A tryptophan in a loop is the landmark of this site on an Imm50 family immunity protein from Streptomyces. The site also includes hydrophobic strand residues and a run of acidic side chains, and the binder was a 119-residue nanobody.

Target sequence: MSRVGGDPEDLLDLFDEFPELTGQALFSVHIDERDCRIDLGFENAGLPSRPRRAWVEQGLNAFEMHLTFFGIRDLVLEGWTGTPKHTVHFGWMEEGRTPARDSEVRMEIRGTGELICFTAQSVKLTDVRAYRASQAI

Starting nanobody: QVQLVESGGGLVQAGGSLRLSCGASGTRIWRYTMGWYRQASGKQRELVASINIFGATNYADSVKGRFTISRDNAKNTVYLQMNSLKPEDTAVYYCKAVDLLGESNDEYWGQGTQVTVSS

Backbone model:
């Protein structure tokens, strides 16, 4: 049974597999303490593997995607410089640590002298937008 | 409608190798954290290995260096390569999928495949 408009399944249909994030630009970090969530915005070269027809017809050549993490704990943010981060490392479970549930993830994002890491109870792909980048990437 | 089917189990001599496969239908596996669990007779089911959508893996201490989990999203299949098998690896091995990116906490399990390691 298909879902109509606005559900996560529509965004997941843009991909045959999750895009490689190592080497992509993390351009946005949004932390909302009231909701215990973090939104990460990544900029990617090219289009998703299953792009919307209109994106191809419009000649779009880049996209951004947002991962929203919920139930945040153990947040560390060190050395933020405002420059793009090009090394992204993902952990599922740290050595010797049992997750509270199978949806739990441990995120670790490193740049030169920079670190963002945290544990989240869950993560969702919340936005994908294509655009035309003239000189980016 | 999501179904996971394990294969590749069987009888093998100690020191030997097996590759387990878990094929999925009714879904595309790239969106799930995939895992292998095992249950020996008279024991609780335990995690053996897992791999999330980001490619991060985790292994039980008892299998580190001997077992390798991998996924082939194009074939909609996850694998467990088991090398240097020991009699204590004898168990029923189960494949698990956890919906990481969806709005639900859905979990899916396969029916299991028997691995028996003789000395």
């Amino acid at each position: 049974m298909s879902r109509v408009g606005g559900d996560p399944e529509d965004l997941l249909d843009l991909f045959d597999e999750f895009p490689e994030l190592t080497g992509q630009a993390l351009f946005s970090v949004h932390i909302d303490e009231r909701d215990c969530r973090i939104d990460l915005g990544f900029e990617n070269a090219g289009l998703p593997s299953r792009p919307r027809r209109a994106w191809v017809e419009q000649g779009l050549n880049a996209f951004e995607m947002h991962l929203t993490f919920f139930g945040i704990r153990d947040l560390v943010l060190e050395g933020w410089t405002g420059t793009p981060k090009h090394t992204v490392h993902f952990g599922w479970m740290e050595e010797g640590r049992t997750p509270a549930r199978d949806s739990e993830v441990r995120m670790e994002i490193r740049g030169t002298g920079e670190l963002i890491c945290f544990t989240a109870q869950s993560v969702k792909l919340t936005d994908v937008r294509a655009y035309r980048a003239s000189q980016a990437i | 409608q999501v179904q996971l089917v394990e294969s590749g189990g069987g009888l093998v001599q100690a020191g030997g190798s097996l590759r387990l496969s878990c094929g999925a239908s009714g879904t595309r596996i790239w969106r799930y954290t995939m895992g292998w669990y095992r249950q020996a007779s008279g024991k609780q089911r335990e995690l053996v290995a897992s791999i999330n959508i980001f490619g991060a893996t985790n292994y039980a201490d008892s299998v580190k260096g001997r077992f390798t989990i991998s996924r082939d999203n194009a074939k909609n299949t996850v694998y467990l390569q088991m090398n240097s098998l020991k009699p204590e690896d004898t168990a029923v091995y189960y494949c698990k999928a956890v919906d990481l990116l969806g709005e639900s906490n859905d979990e899916y399990w396969g029916q299991g495949t028997q691995v028996t390691v003789s000395s």

Numbering runs sequentially along each chain, and substitutions always refer to the nanobody. All structures and binding outcomes were computed, and none was measured.

In the starting model, CDR2 rested against that tryptophan, the target's Trp92, and against its Phe18 and Phe90. CDR1 lay along the target's acidic stretch around Asp13, while CDR3 reached its strand at Val123 and Lys124.

## Variant 1

Introduced into the starting nanobody, T33S+I53Q+L100H+G102V was a predicted setback for binding. No reliable complex emerged. The binder's Thr33 had rested on the target's Trp92, and its Leu100 on Ser103, Val105 and Val123. Losing nonpolar surface there may have hurt, but no single cause could be assigned.

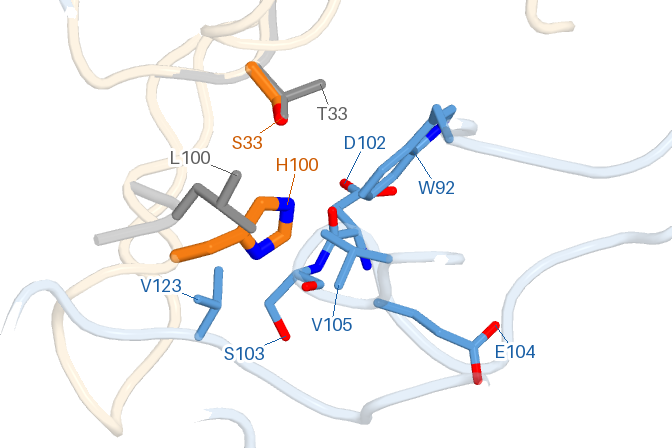
L100H and T33S on the earlier design's pose near target Trp92, Val105 and Val123, with old side chains gray, new ones orange and target residues blue. Each close-up shows one of several predicted models, with close polar atoms joined by dashes; the text counts only contacts that most of the models share.

## Variant 2

There was reason to expect that N58Y strengthened binding. The asparagine had only grazed the target's Trp92 and Met93, whereas tyrosine lay along Arg97, Thr98 and Pro99 and hydrogen-bonded to Thr98. A broad ring with a polar tip apparently suited this loop, and the variant became the current lead.

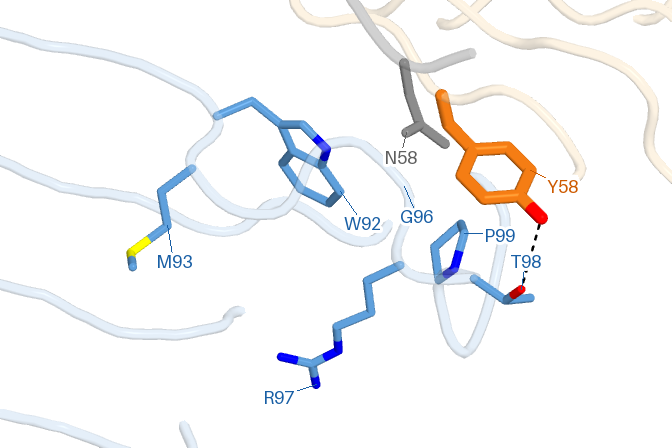
N58Y beside target Arg97, Thr98 and Pro99.

## Variant 3

For the L100T+N105D variant, the interface was predicted to bind better. The binder's Thr100 traded the leucine's hydrophobic contacts for a backbone hydrogen bond to the target's Lys124. That lysine also gained a salt bridge from the binder's Asp105 and a bond from its Gly102 backbone. CDR3 seemed to have settled around the lysine, and both substitutions were kept.

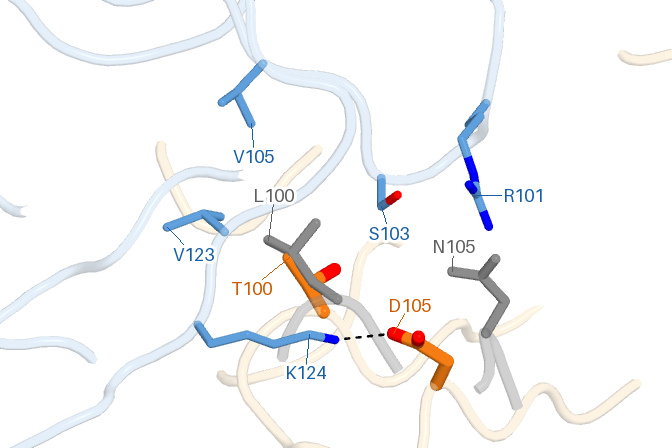
L100T and N105D near target Val123 and Lys124.

## Variant 4

The computed consequence of F54G+V98P+D99A+D105V was a loss in binding, with no dependable pose. Glycine removed the ring that had sat among the target's Phe18, Phe90 and Val105, and valine at binder position 105 could not form the salt bridge to Lys124. Either might have mattered, as might a proline constraining CDR3.

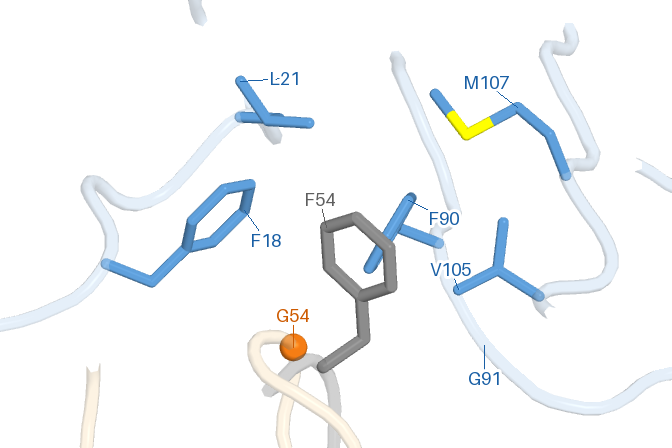
F54G near target Phe18, Phe90 and Val105.

## Variant 5

R28K+R31M+G102S+E103P set predicted binding back from the current lead. CDR1 changed little: Lys28 remained near the target's like-charged Arg50, and Met31 still touched its Leu12. CDR3, however, lost the backbone bond and salt bridge that positions 102 and 105 had made to the target's Lys124, a plausible cost of the combination.

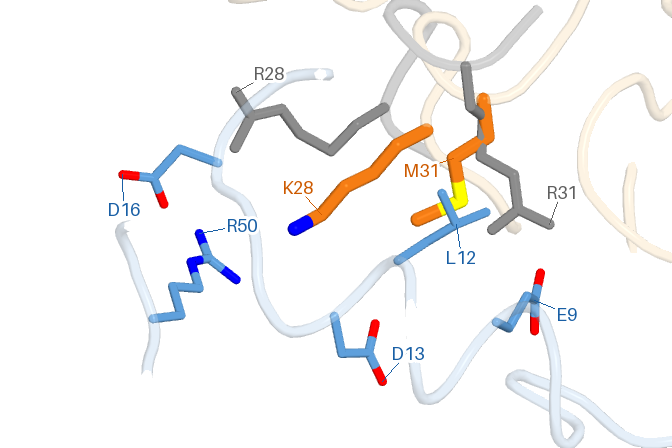
R28K and R31M near target Leu12, Asp13 and Arg50.

## Variant 6

R28D+W30F+R31D+Y59R was expected to weaken binding greatly, and the nanobody could not be placed with confidence. Its Trp30 had covered the target's Leu12 and Phe15 through Phe18. A smaller ring flanked by new aspartates was probably a poor match for this already acidic surface.

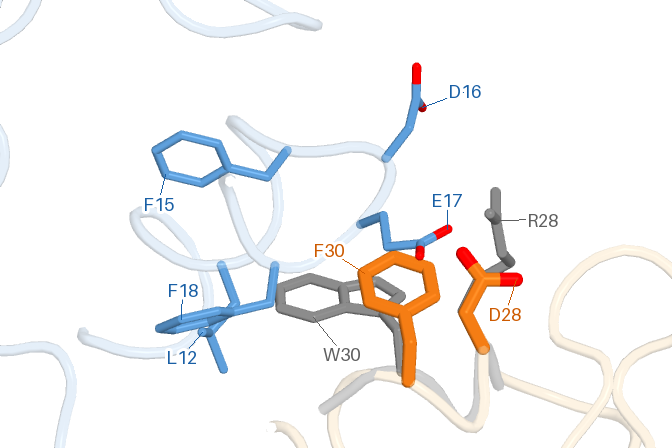
W30F and R28D on the earlier design's pose, beside target Leu12, Asp16 and Glu17.

## Variant 7

The R31L+D99L interface was modelled to bind worse. The binder's Leu31 kept the contact with the target's Leu12, and Leu99 removed a negative charge near its Glu9. Yet binder residues 100 and 102 lost their backbone bonds to the target's Lys124, which may have outweighed any electrostatic relief.

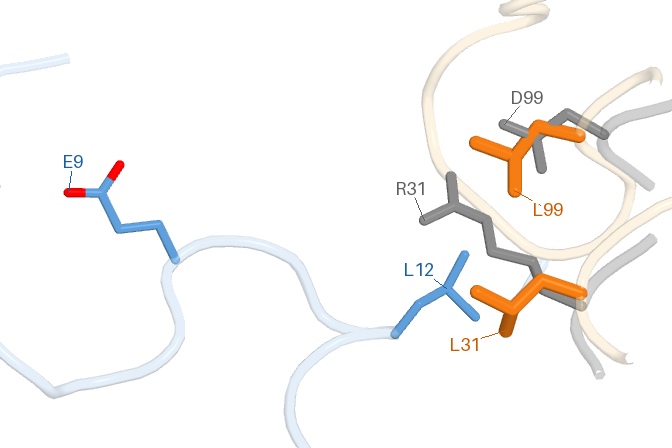
R31L and D99L near target Glu9 and Leu12.

## Variant 8

For W30R+E103R, the predicted consequence was a large loss, without a credible complex. The binder's Glu103 had touched the target's Pro8, and its Trp30 had spanned the patch from Leu12 to Phe18. Arginine might complement the acids there, but presumably could not replace the broad indole face.

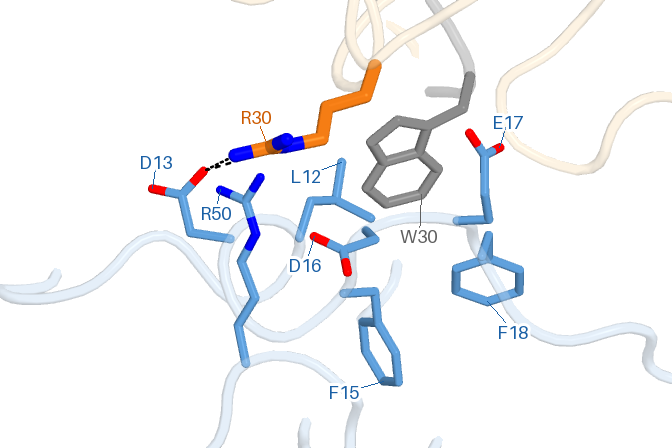
W30R among target Leu12, Phe15, Asp16, Glu17 and Phe18.

## Variant 9

Introduced into the current lead, I53V+G55F+D99E+G102S improved predicted binding, and all four were carried forward. The binder's Val53 and Phe55 only brushed the target, and its Glu99 still lay near an acid, now Asp10. Its Ser102 retained the backbone bond to Lys124, though Thr100 lost its own. The benefit may have been indirect, since the binder's unchanged Arg31 gained salt bridges to the target's Asp10 and Asp13.

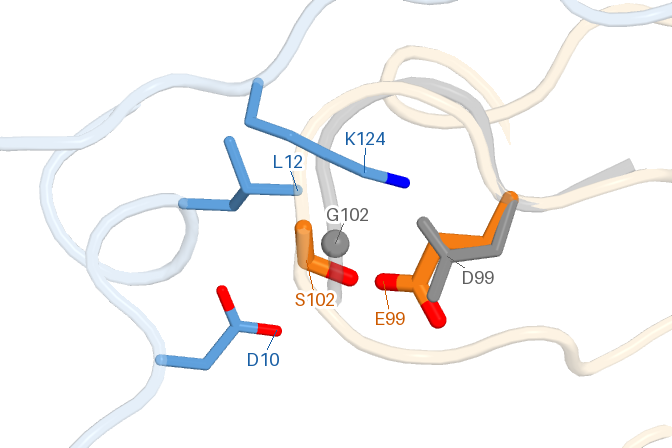
G102S and D99E near target Asp10 and Lys124.

## Variant 10

There was reason to expect weaker binding from N52M+Y58N. The binder's Met52 made only glancing contacts, as its asparagine had. Restoring Asn58 gave up the hydrogen bond to the target's Thr98 and left just Pro99 in contact, consistent with the tyrosine's earlier benefit.

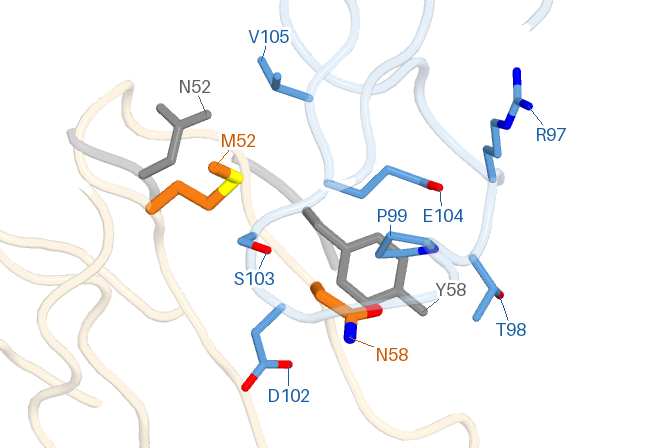
Y58N and N52M near target Thr98, Pro99 and Val105.

## Variant 11

For F54L+A56I+T100S+L101G, the interface was predicted to bind far worse, and no pose was trustworthy. The binder's Leu101 had nestled against the target's Leu12, Phe18 and Val123 while pairing its backbone with Leu125. Removing that side chain along with the Phe54 ring probably stripped the hydrophobic center of the interface.

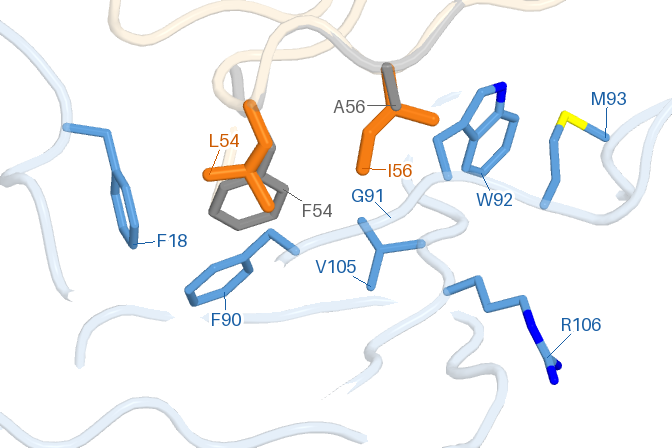
F54L and A56I on the earlier design's pose, near target Phe18, Phe90 and Trp92.

## Variant 12

The modelled effect of R28I+Y58F+L101M+S102P was a loss in binding. The binder's Phe58 and Met101 preserved most of the packing, but polar contacts disappeared. Gone were Arg28's salt bridges to the target's Asp13 and Asp16, the tyrosine's bond to Thr98, and the backbone bonds to Lys124 and Leu125. Packing alone seemed insufficient, even with a new salt bridge from the binder's Glu103 to the target's Arg101.

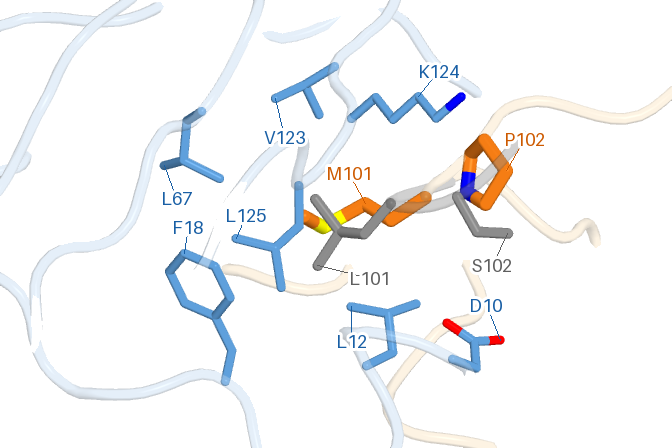
L101M and S102P near target Phe18, Lys124 and Leu125.

## Variant 13

In this nanobody, R28W+T100W was a large predicted setback. The binder's Trp100 did reach the target's Phe90, Val105 and Val123, but Trp28 forfeited the arginine's salt bridges. The binder's Trp30 and Asn73 also lost hydrogen bonds. The added hydrophobic contact apparently did not compensate.

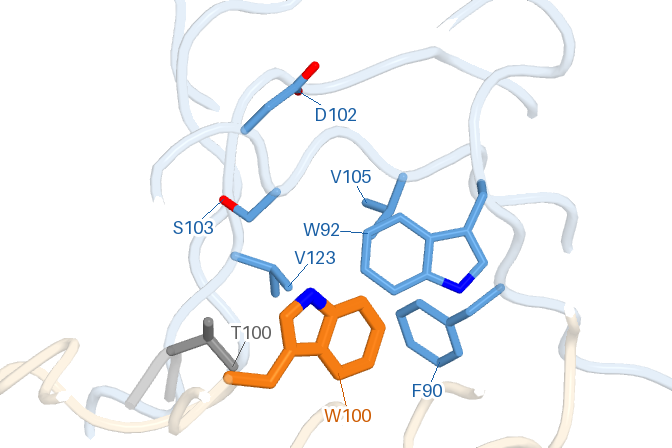
T100W near target Phe90, Val105 and Val123.

## Variant 14

Much weaker binding was expected from W30K+R31F+E99K+S102Y, which gave no convincing complex. The binder lost both the Trp30 ring and Arg31's salt bridges to the target's Asp10 and Asp13. As with arginine earlier, a positive charge at position 30 seemed no substitute for the indole, though neither was tested alone.

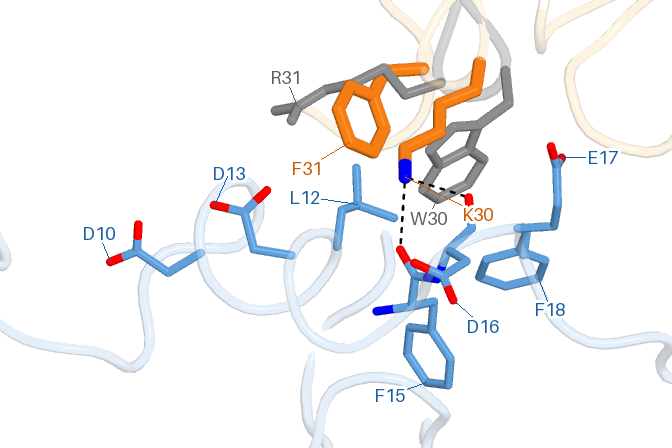
W30K and R31F near target Asp10, Leu12, Asp13 and Phe18.

## Variant 15

The E103P variant was predicted to bind about the same, so the current lead stayed. Proline, like glutamate, merely skimmed the target's Lys124. The binder's Asp105 regained its salt bridge to that lysine while its Trp30 and Asn73 lost hydrogen bonds, perhaps an even exchange.

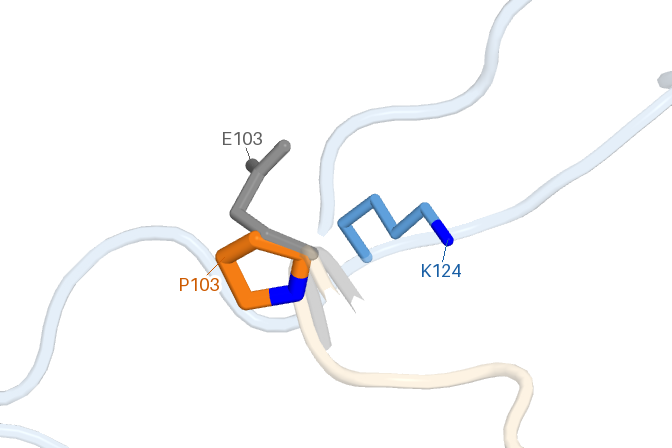
E103P beside target Lys124.

## Variant 16

The computed consequence of R31I+Y32N+A56G+E103P was a gain in binding, making it the current lead. The binder's Ile31 kept the target's Leu12 but surrendered the arginine's salt bridges, Asn32 made no lasting contact, and Gly56 eased away from Trp92. In CDR3, Pro103 met the target's Pro8, while Ser104 and Asp105 engaged its Lys124. A better-seated loop may explain the gain, although E103P alone had been neutral.

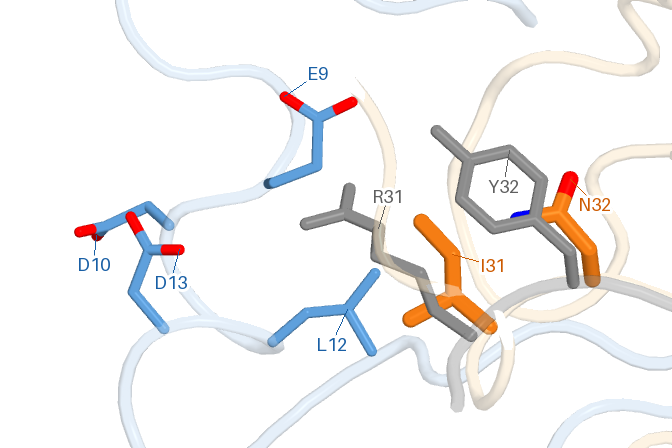
R31I and Y32N near target Asp10, Leu12 and Asp13.

## Variant 17

Introduced into the current lead, Y58D+L101T was a severe predicted setback, leaving the pose unresolved. Aspartate removed the ring from the target's Thr98 and Pro99, and threonine was probably too short and polar to replace leucine against its Leu12 and Phe18.

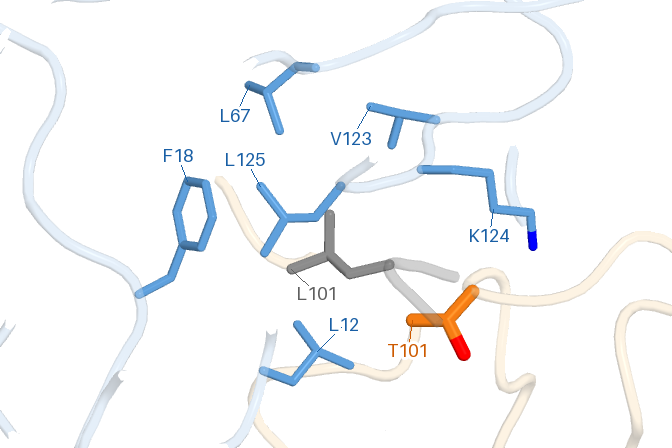
L101T on the earlier design's pose, near target Leu12, Phe18 and Leu125.

## What the target wants

The best design was variant 16, predicted to bind far better than the starting nanobody, with a moderately confident interface.

Final nanobody: QVQLVESGGGLVQAGGSLRLSCGASGTRIWINTMGWYRQASGKQRELVASINVFFGTYYADSVKGRFTISRDNAKNTVYLQMNSLKPEDTAVYYCKAVETLSPSDDEYWGQGTQVTVSS

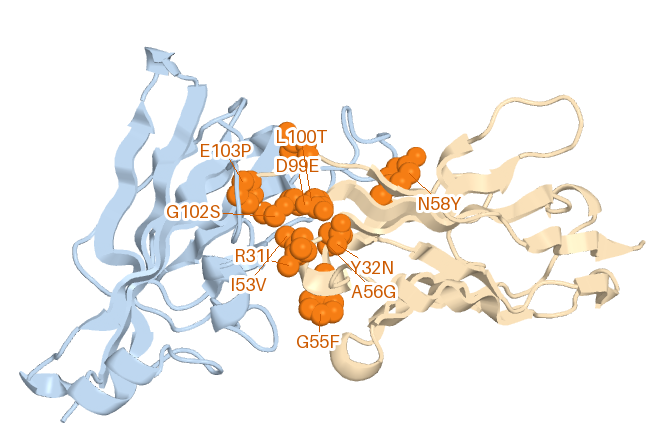
The final complex, with the target pale blue, the binder pale orange and side chains differing from the start as orange spheres.

The predictions favor a hydrophobic center built from the binder's Trp30 over the target's Leu12 and Phe15 through Phe18, its Phe54 against Phe18 and Phe90, and its Leu101 against Leu12 and Phe18. Every variant replacing one of these fared worse, though always with other substitutions present.

Around that center, the models favor specific polar partners. The binder's Tyr58, the only isolated improvement, supplies a ring and hydroxyl for the target's Thr98 and Pro99. Its Arg28 pairs with the target's Asp13, and its Lys96 with Asp102. CDR3 should offer backbone hydrogen bonds to the target's Lys124 and Leu125, with small residues at binder positions 100 and 102 and an aspartate at 105 for the lysine. Binder positions 31 and 103 appear more forgiving.

The predictions argue against shrinking the hydrophobic anchors, placing acids at binder positions 28 and 31, or trading the salt bridge at 28 and the CDR3 backbone bonds for extra bulk.